An aspartate on a lysine-rich helix stands out at this site on the Fic-like C-terminal domain-containing protein from bacteria (Fic is short for filamentation induced by cAMP). The binder is an antibody Fv. All structures and binding changes here are computed predictions, not measurements.

Target: MTGKFAGEIYKLLRGLAKCSLTGTEAQAALALKGQANFKDRYLGPALKAGLVEMTIPDKPRSSKQKYRLPEKGRKVLDGIKGDGE

Starting Fv: VH: EVQLVESGGGLVQPGGSLRLSCAASGFTFSSYNMNWVRQAPGKGLEWVSYISLSGGSKYYADSVKGRFTISRDNAKNSLYLQMNSLRAEDTAVYYCARILVNEVGFLFSLAMDYWGQGTLVTVSS VL: DIVMTQSPLSLPVTPGEPASISCRSSQSGGEGKGSYVYDWYLQKPGQSPQLLIYLNSNRASGVPDRFSGSGSGTDFTLKISRVEAEDVGVYYCMQTSSHYTFGQGTRLEIK

This is the structural model for those sequences.
Amino acid sequence: MTGKFAGEIYKLLRGLAKCSLTGTEAQAALALKGQANFKDRYLGPALKAGLVEMTIPDKPRSSKQKYRLPEKGRKVLDGIKGDGE
Amino acid sequence: EVQLVESGGGLVQPGGSLRLSCAASGFTFSSYNMNWVRQAPGKGLEWVSYISLSGGSKYYADSVKGRFTISRDNAKNSLYLQMNSLRAEDTAVYYCARILVNEVGFLFSLAMDYWGQGTLVTVSS
Amino acid sequence: DIVMTQSPLSLPVTPGEPASISCRSSQSGGEGKGSYVYDWYLQKPGQSPQLLIYLNSNRASGVPDRFSGSGSGTDFTLKISRVEAEDVGVYYCMQTSSHYTFGQGTRLEIK
């Protein structure tokens, strides 16, 4: 059902499930060791899709910026892969 | 075939309580997130509550928060809505609905692909 | 909070003619700026709602190809290329952001 990008989005959402993360921590959740495409291919689209949100949206470039799951992101995470399969 | 059958509706006075049930069959119930959606007589659809497949996440509409409790028993293929402190504006047909996460590119839908027949709750003095 | 406004609220249609139902959101889908996720449901007389269109333009299983969805920004449209008697009912648009928000419904009737 899901494409290969859904799997990577699932890893990002799972990494954010417990707490807010910095961009670097979120990139580590995808195991993209220094890959330049994390922001453009995963974080940016996730933000645009409403799956992830900034903790300081008024200051998008703040050094204190972190990312977290809003309600939609958690609902999507809940539904992509479940234990009950 | 996928089936969702609601029960437990009825006539209740304001301030009273009811417990709705939704019996699922024809699919692996424990693999699906679920919603309750209601429809007041002659009116449109209103989302009420959400529960994740494990029961670990629950969300409620502001209009029912603190009064309604969603739960599930995956061993019994059953979804529940405990409704307390009922008000006249809670009068509605209550549907359970199965949520299917759909994905195209980076867009995700939480569409409800199967709905039960509904059970009527009437809150009247 | 998002308000979904459907137009028209009542739509009498001659069989075989096209029909068009508009849905307008008070703001973009809340899934971040530029994300637009609309679903459409049909409730036939005496029946529960059924999914017609998900993710703006994708037909649900078993939905005839005379149904199509399109739109951009805050404005979305459901089109029926040739209305049939079985299409009678109330059509609801829905936008999923942090909450499920339904439009008020459009009653399609055969005249």

Numbering runs sequentially along each chain, not by an antibody scheme. Binder residues are marked heavy or light, and all others belong to the target, including that aspartate, D78. Each variant is built on and compared with the reference, the best design so far.

## Heavy F108L

Heavy F108, in CDR-H3, rests against I9, L51 and V76, while its backbone hydrogen-bonds to K72. With leucine, the modelled interaction gets weaker. No reliable structure emerges, but leucine probably fills this hydrophobic patch less well than the larger ring.

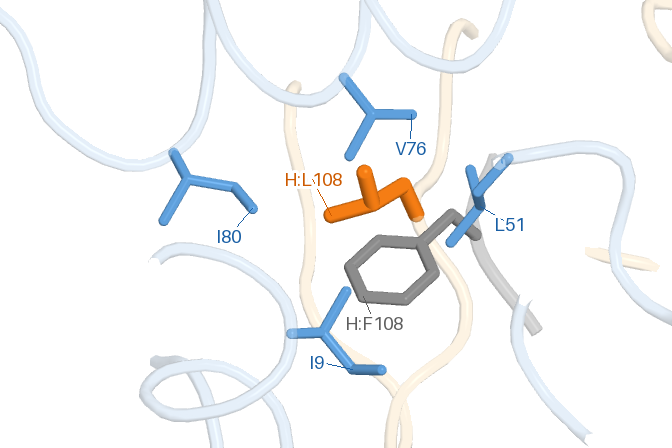
Heavy F108L overlaid on the reference pose, with the old side chain gray, the new one orange, and target I9, L51, V76 and I80 blue. Throughout, dashed lines are the polar contacts of just the one model drawn; only those that persist from model to model count as bonds in the text.

## Heavy S57K

Lysine replaces heavy S57, a CDR-H2 residue that only grazes R74 and D78. The modelled interaction weakens. The lysine's position is uncertain, though repulsion from R74 may outweigh any attraction to D78.

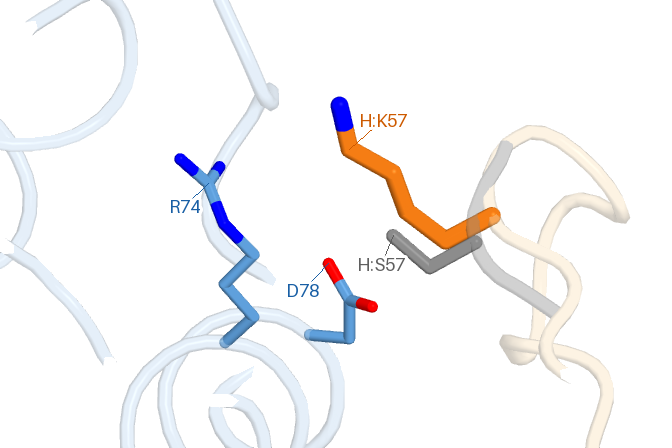
Heavy S57K beside target R74 and D78.

## Heavy Y50F/V101W

Heavy Y50, in CDR-H2, lies against K75 and hydrogen-bonds to D78. Heavy V101, in CDR-H3, skims M1, K75, V76 and G79. Substituting phenylalanine and tryptophan respectively gives a weaker modelled interaction and no dependable pose. Either the lost hydroxyl or the bulky indole could be responsible.

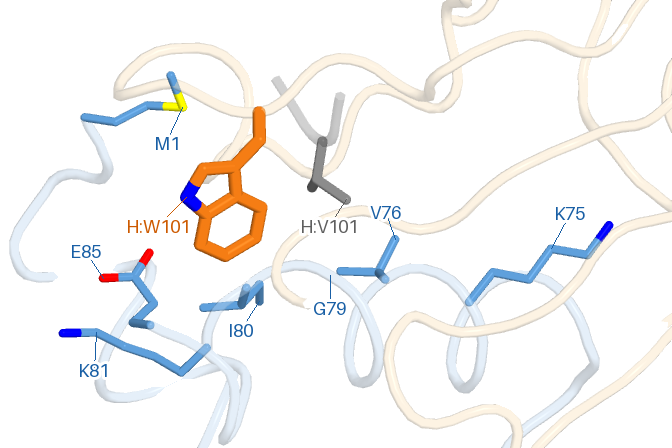
Heavy V101W overlaid on the reference pose, near target M1, K75, V76 and G79.

## Heavy L53R

Heavy L53, in CDR-H2, has only marginal contact with D78. With arginine, the modelled interaction gets stronger, and this variant becomes the reference.

Heavy R53 hydrogen-bonds to the backbones of D78 and K81 and leans on K81. Its donor groups probably suit the exposed carbonyls at the helix end, to which leucine's side chain cannot bond. Elsewhere, light E31 gains contact with P57, while heavy N33 and light S35 lose their hydrogen bonds to the backbones of K75 and K48, respectively.

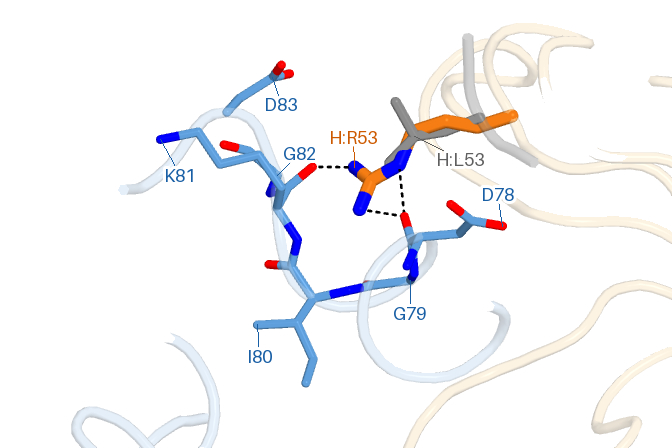
Heavy L53R with target D78, G79, I80 and K81.

## Heavy Y50N/light S98L

Asparagine replaces heavy Y50, the partner of K75 and D78, and leucine replaces light S98, which brushes E71 from CDR-L3. The modelled interaction becomes much weaker, with no trustworthy structure. Asparagine may be too short to keep the tyrosine's contacts, but the leucine could also contribute.

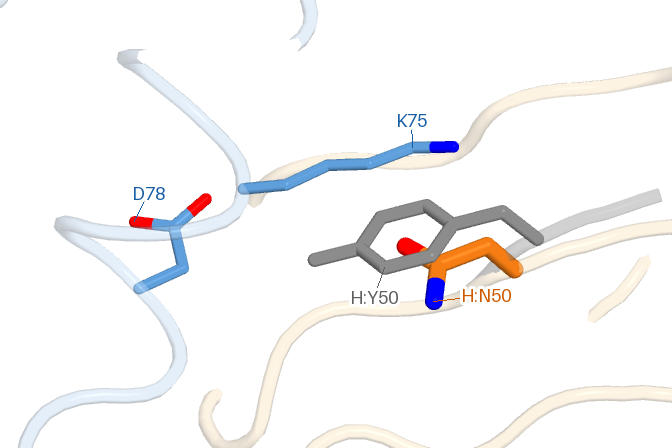
Heavy Y50N with target K75 and D78.

## Heavy S52A/L110G

Heavy S52, in CDR-H2, sits against D78, and heavy L110, in CDR-H3, against K75 and V76. Trimming them to alanine and glycine greatly weakens the modelled interaction. The new contacts are unknown. Glycine plausibly leaves a cavity and loosens the loop, although losing the serine hydroxyl may matter too.

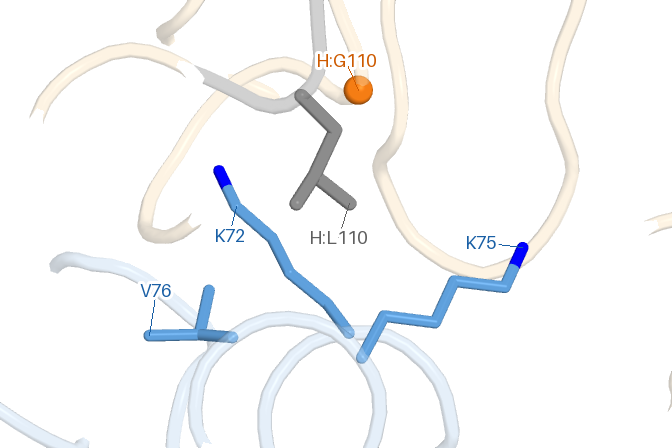
Heavy L110G overlaid on the reference pose, with target K72, K75 and V76.

## Heavy L110R

Here heavy L110 alone changes, putting arginine where leucine meets K75 and V76. The result is a much weaker modelled interaction. No clear pose is available, but a positive charge probably fits poorly beside a valine and two lysines, K72 and K75.

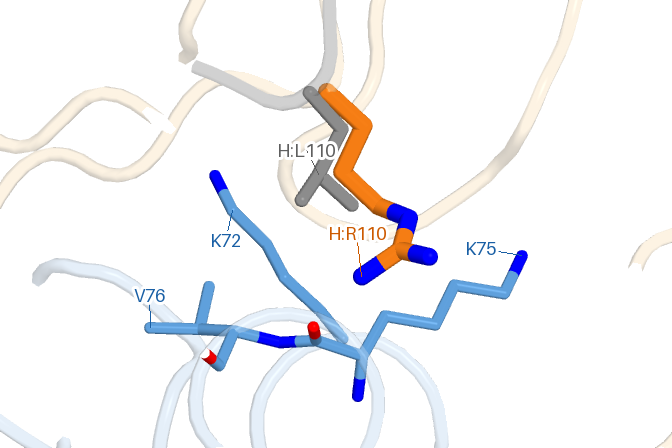
Heavy L110R overlaid on the reference pose, near target K72, K75 and V76.

## Heavy N33R

Heavy N33, in CDR-H1, contacts D78 in the reference. Arginine makes the modelled interaction far weaker, and the complex cannot be placed reliably. Although its charge complements D78, arginine may be too long for the space or be repelled by K75.

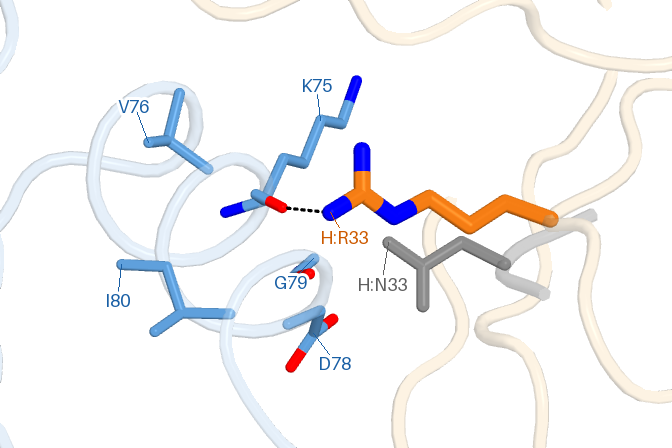
Heavy N33R with target K75, V76, D78 and G79.

## Heavy S52E/light G34P

Heavy S52, against D78, becomes glutamate, while light G34, grazing K48 from CDR-L1, becomes proline. The modelled interaction weakens sharply. With the geometry unresolved, two explanations remain: glutamate may repel D78, and proline may forbid a loop shape that glycine allows.

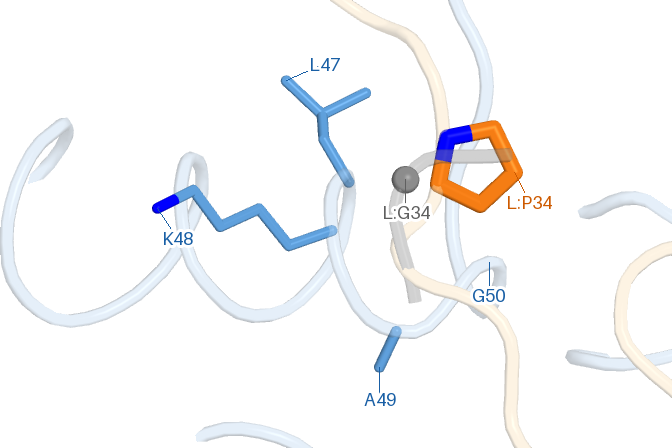
Light G34P near target L47, K48, A49 and G50.

## Heavy S52I

This single substitution puts isoleucine where heavy S52 touches D78. A much weaker modelled interaction follows, without a credible pose. A branched hydrocarbon probably crowds the carboxylate while offering it no hydrogen bond.

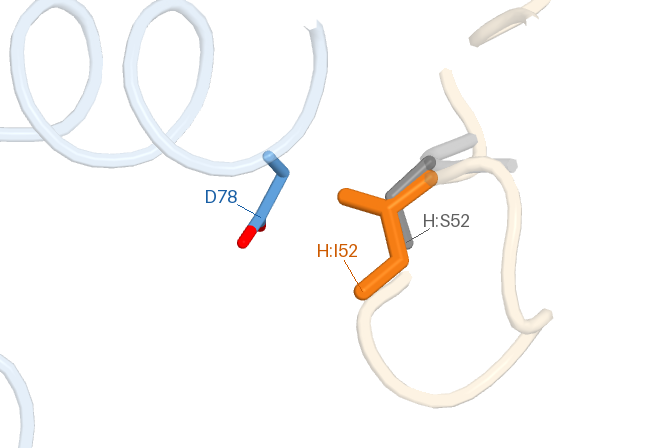
Heavy S52I beside target D78.

## Heavy N33K/light S97Y

Lysine replaces heavy N33, against D78, and tyrosine replaces light S97, which just reaches K72 from CDR-L3. The modelled interaction is far weaker, and the contacts cannot be assigned. As with arginine, a long cation may not suit heavy position 33, but the tyrosine's share is unknown.

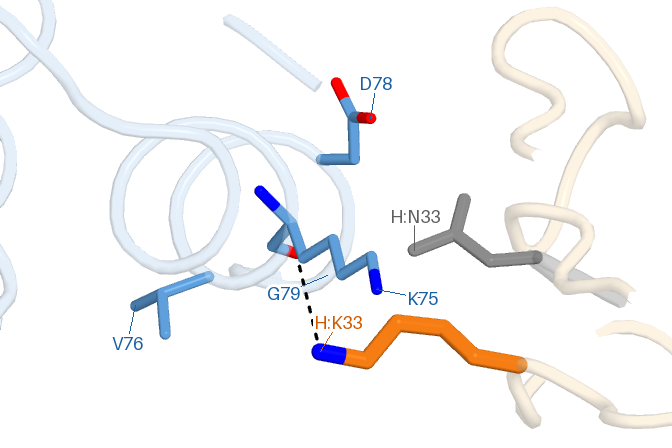
Heavy N33K with target K75, V76, D78 and G79.

## Heavy S52K/light E31F

Heavy S52 touches D78, and light E31, in CDR-L1, touches P57. Changing them to lysine and phenylalanine weakens the modelled interaction and leaves the pose uncertain. Crowding at heavy position 52 is again plausible, as is a cost from removing an acid near a lysine-rich surface.

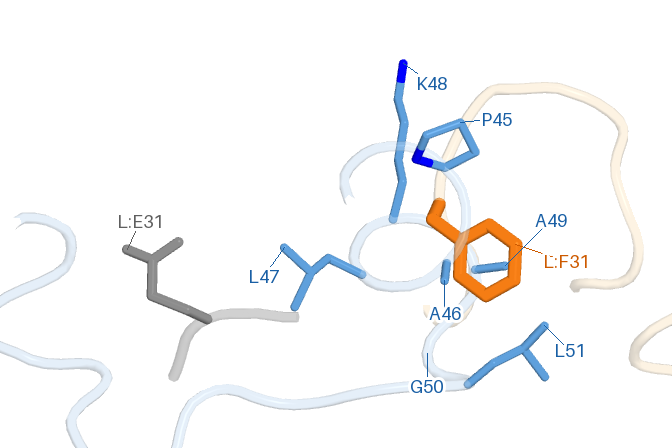
Light E31F overlaid on the reference pose, with target residues P45 through L51.

## Heavy N33Q

Heavy N33, resting against D78, becomes glutamine, which keeps the amide and adds one methylene. The modelled interaction strengthens, and the substitution joins heavy L53R in the reference.

Heavy Q33 hydrogen-bonds to both D78 and the K75 backbone, suggesting that a neutral amide with more reach can bridge them. Heavy R53 gains a salt bridge and a hydrogen bond from its own backbone to D78, and light S35 settles against K72. In exchange, D78 loses its hydrogen bond with heavy Y50 and its packing with heavy S52, and light E31 leaves P57.

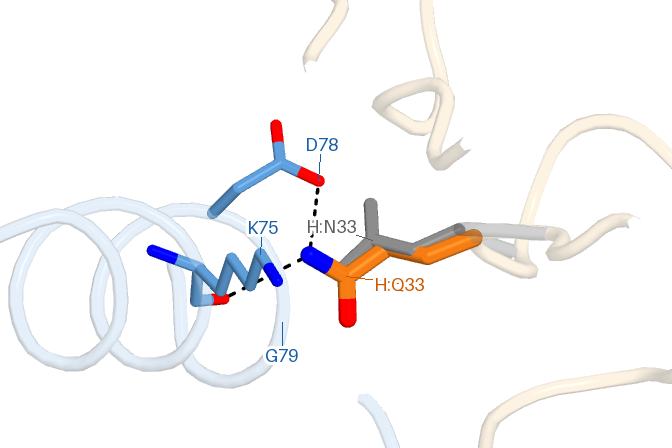
Heavy N33Q with target K75, D78 and G79.

## Light S35T/T96D

Light S35, in CDR-L1, lies against K72 and hydrogen-bonds to it, while light T96, in CDR-L3, scarcely reaches that lysine. With threonine and aspartate respectively, the modelled interaction gets stronger, and both are carried forward.

Light D96 forms a salt bridge with K72, and light T35 hydrogen-bonds to the K48 backbone through both its backbone and its side chain. Heavy L107 also meets A49, and light H99 gains hydrogen bonds to E71. The aspartate may take over K72 and free CDR-L1 for K48, but neither substitution is tested alone.

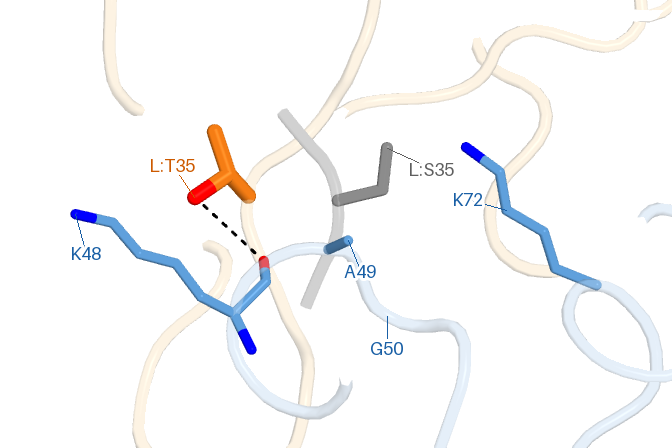
Light S35T with target K48, A49, G50 and K72.

## Heavy R53T

Heavy R53 holds D78 through hydrogen bonds, packing and a salt bridge, but sits near the like charge of K81. With threonine, the modelled interaction is about the same, so the reference keeps arginine.

Heavy T53 still touches and hydrogen-bonds to D78. Heavy E103 and heavy F108 gain contacts with F5, while heavy Q33 loses its hydrogen bond to D78. The new contacts and relief from K81 repulsion may offset the missing salt bridge.

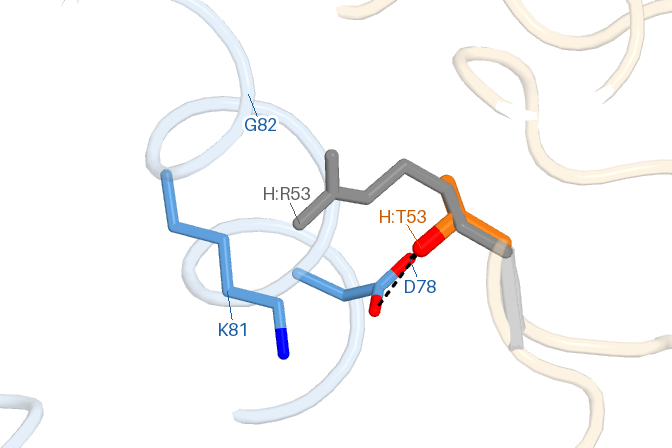
Heavy R53T with target D78, K81 and G82.

## Heavy R53Q/light S97G

Glutamine replaces heavy R53, the salt-bridge partner of D78, and glycine replaces light S97, at the fringe of K72. Together they make the modelled interaction much weaker.

Heavy Q53 keeps only a hydrogen bond to the D78 backbone, and light G97 still just grazes K72. Heavy Q33 loses its bond to D78, heavy F108 its contact with A6, and heavy L110 its contact with V76. The interface seems to loosen broadly, and either substitution could be the cause.

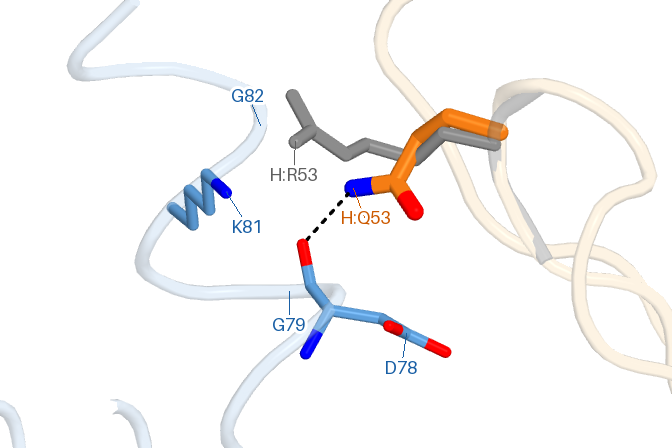
Heavy R53Q with target D78, G79, K81 and G82.

## Heavy R53Y

Tyrosine takes the place of heavy R53 in the polar network around D78. The modelled interaction gets weaker, so arginine stays.

Heavy Y53 lies against D78 and K81 without hydrogen-bonding to either. D78 regains contact with heavy S52 and bonds to heavy S57, but loses its bond to heavy Q33. Comparison with threonine suggests that hydrogen bonding matters more here than bulk.

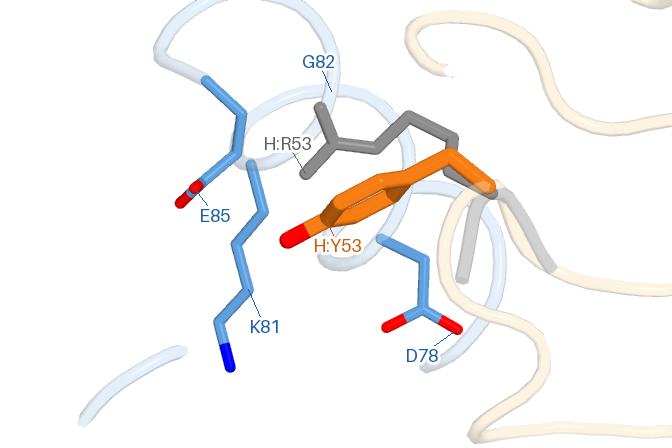
Heavy R53Y with target D78, K81, G82 and E85.

## What the predictions favor

The best design combines heavy N33Q/L53R with light S35T/T96D. Its modelled interaction is much stronger than that of the starting Fv, and its interface is predicted with moderate confidence.

Final Fv: VH: EVQLVESGGGLVQPGGSLRLSCAASGFTFSSYQMNWVRQAPGKGLEWVSYISRSGGSKYYADSVKGRFTISRDNAKNSLYLQMNSLRAEDTAVYYCARILVNEVGFLFSLAMDYWGQGTLVTVSS VL: DIVMTQSPLSLPVTPGEPASISCRSSQSGGEGKGTYVYDWYLQKPGQSPQLLIYLNSNRASGVPDRFSGSGSGTDFTLKISRVEAEDVGVYYCMQDSSHYTFGQGTRLEIK

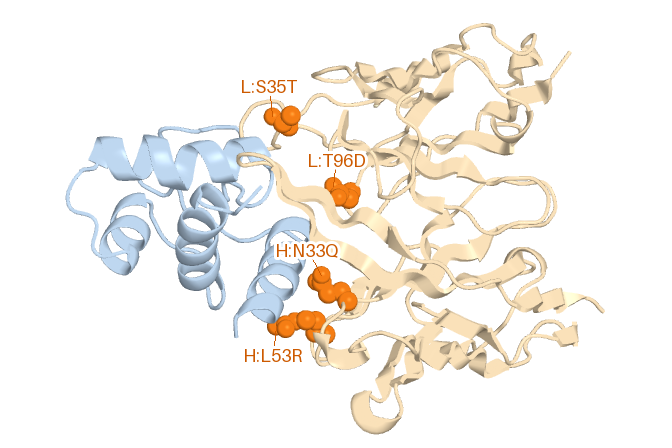
The whole final complex, with the target pale blue, the binder pale orange and the side chains that differ from the start as orange spheres.

The predictions favor a hydrophobic CDR-H3 surrounded by well-placed polar groups. At the center, they prefer phenylalanine at heavy 108, against A6, L51, V76 and I80, and leucine at heavy 110, against K72, K75 and V76. Heavy F106 and heavy L107 extend this surface, though neither is varied.

Around D78, they favor hydrogen-bond donors of suitable reach: glutamine at heavy 33 and arginine or threonine at heavy 53, with heavy Y50 retained against K75. On the light chain, they favor the combination of threonine at 35, for the K48 backbone, and aspartate at 96, for K72.

They argue against shrinking heavy F108, enlarging heavy S52, using leucine or tyrosine at heavy 53, and placing long cations at heavy 33, 57 or 110. An opposite charge near D78 appears to help only where the side chain also fits and can form hydrogen bonds.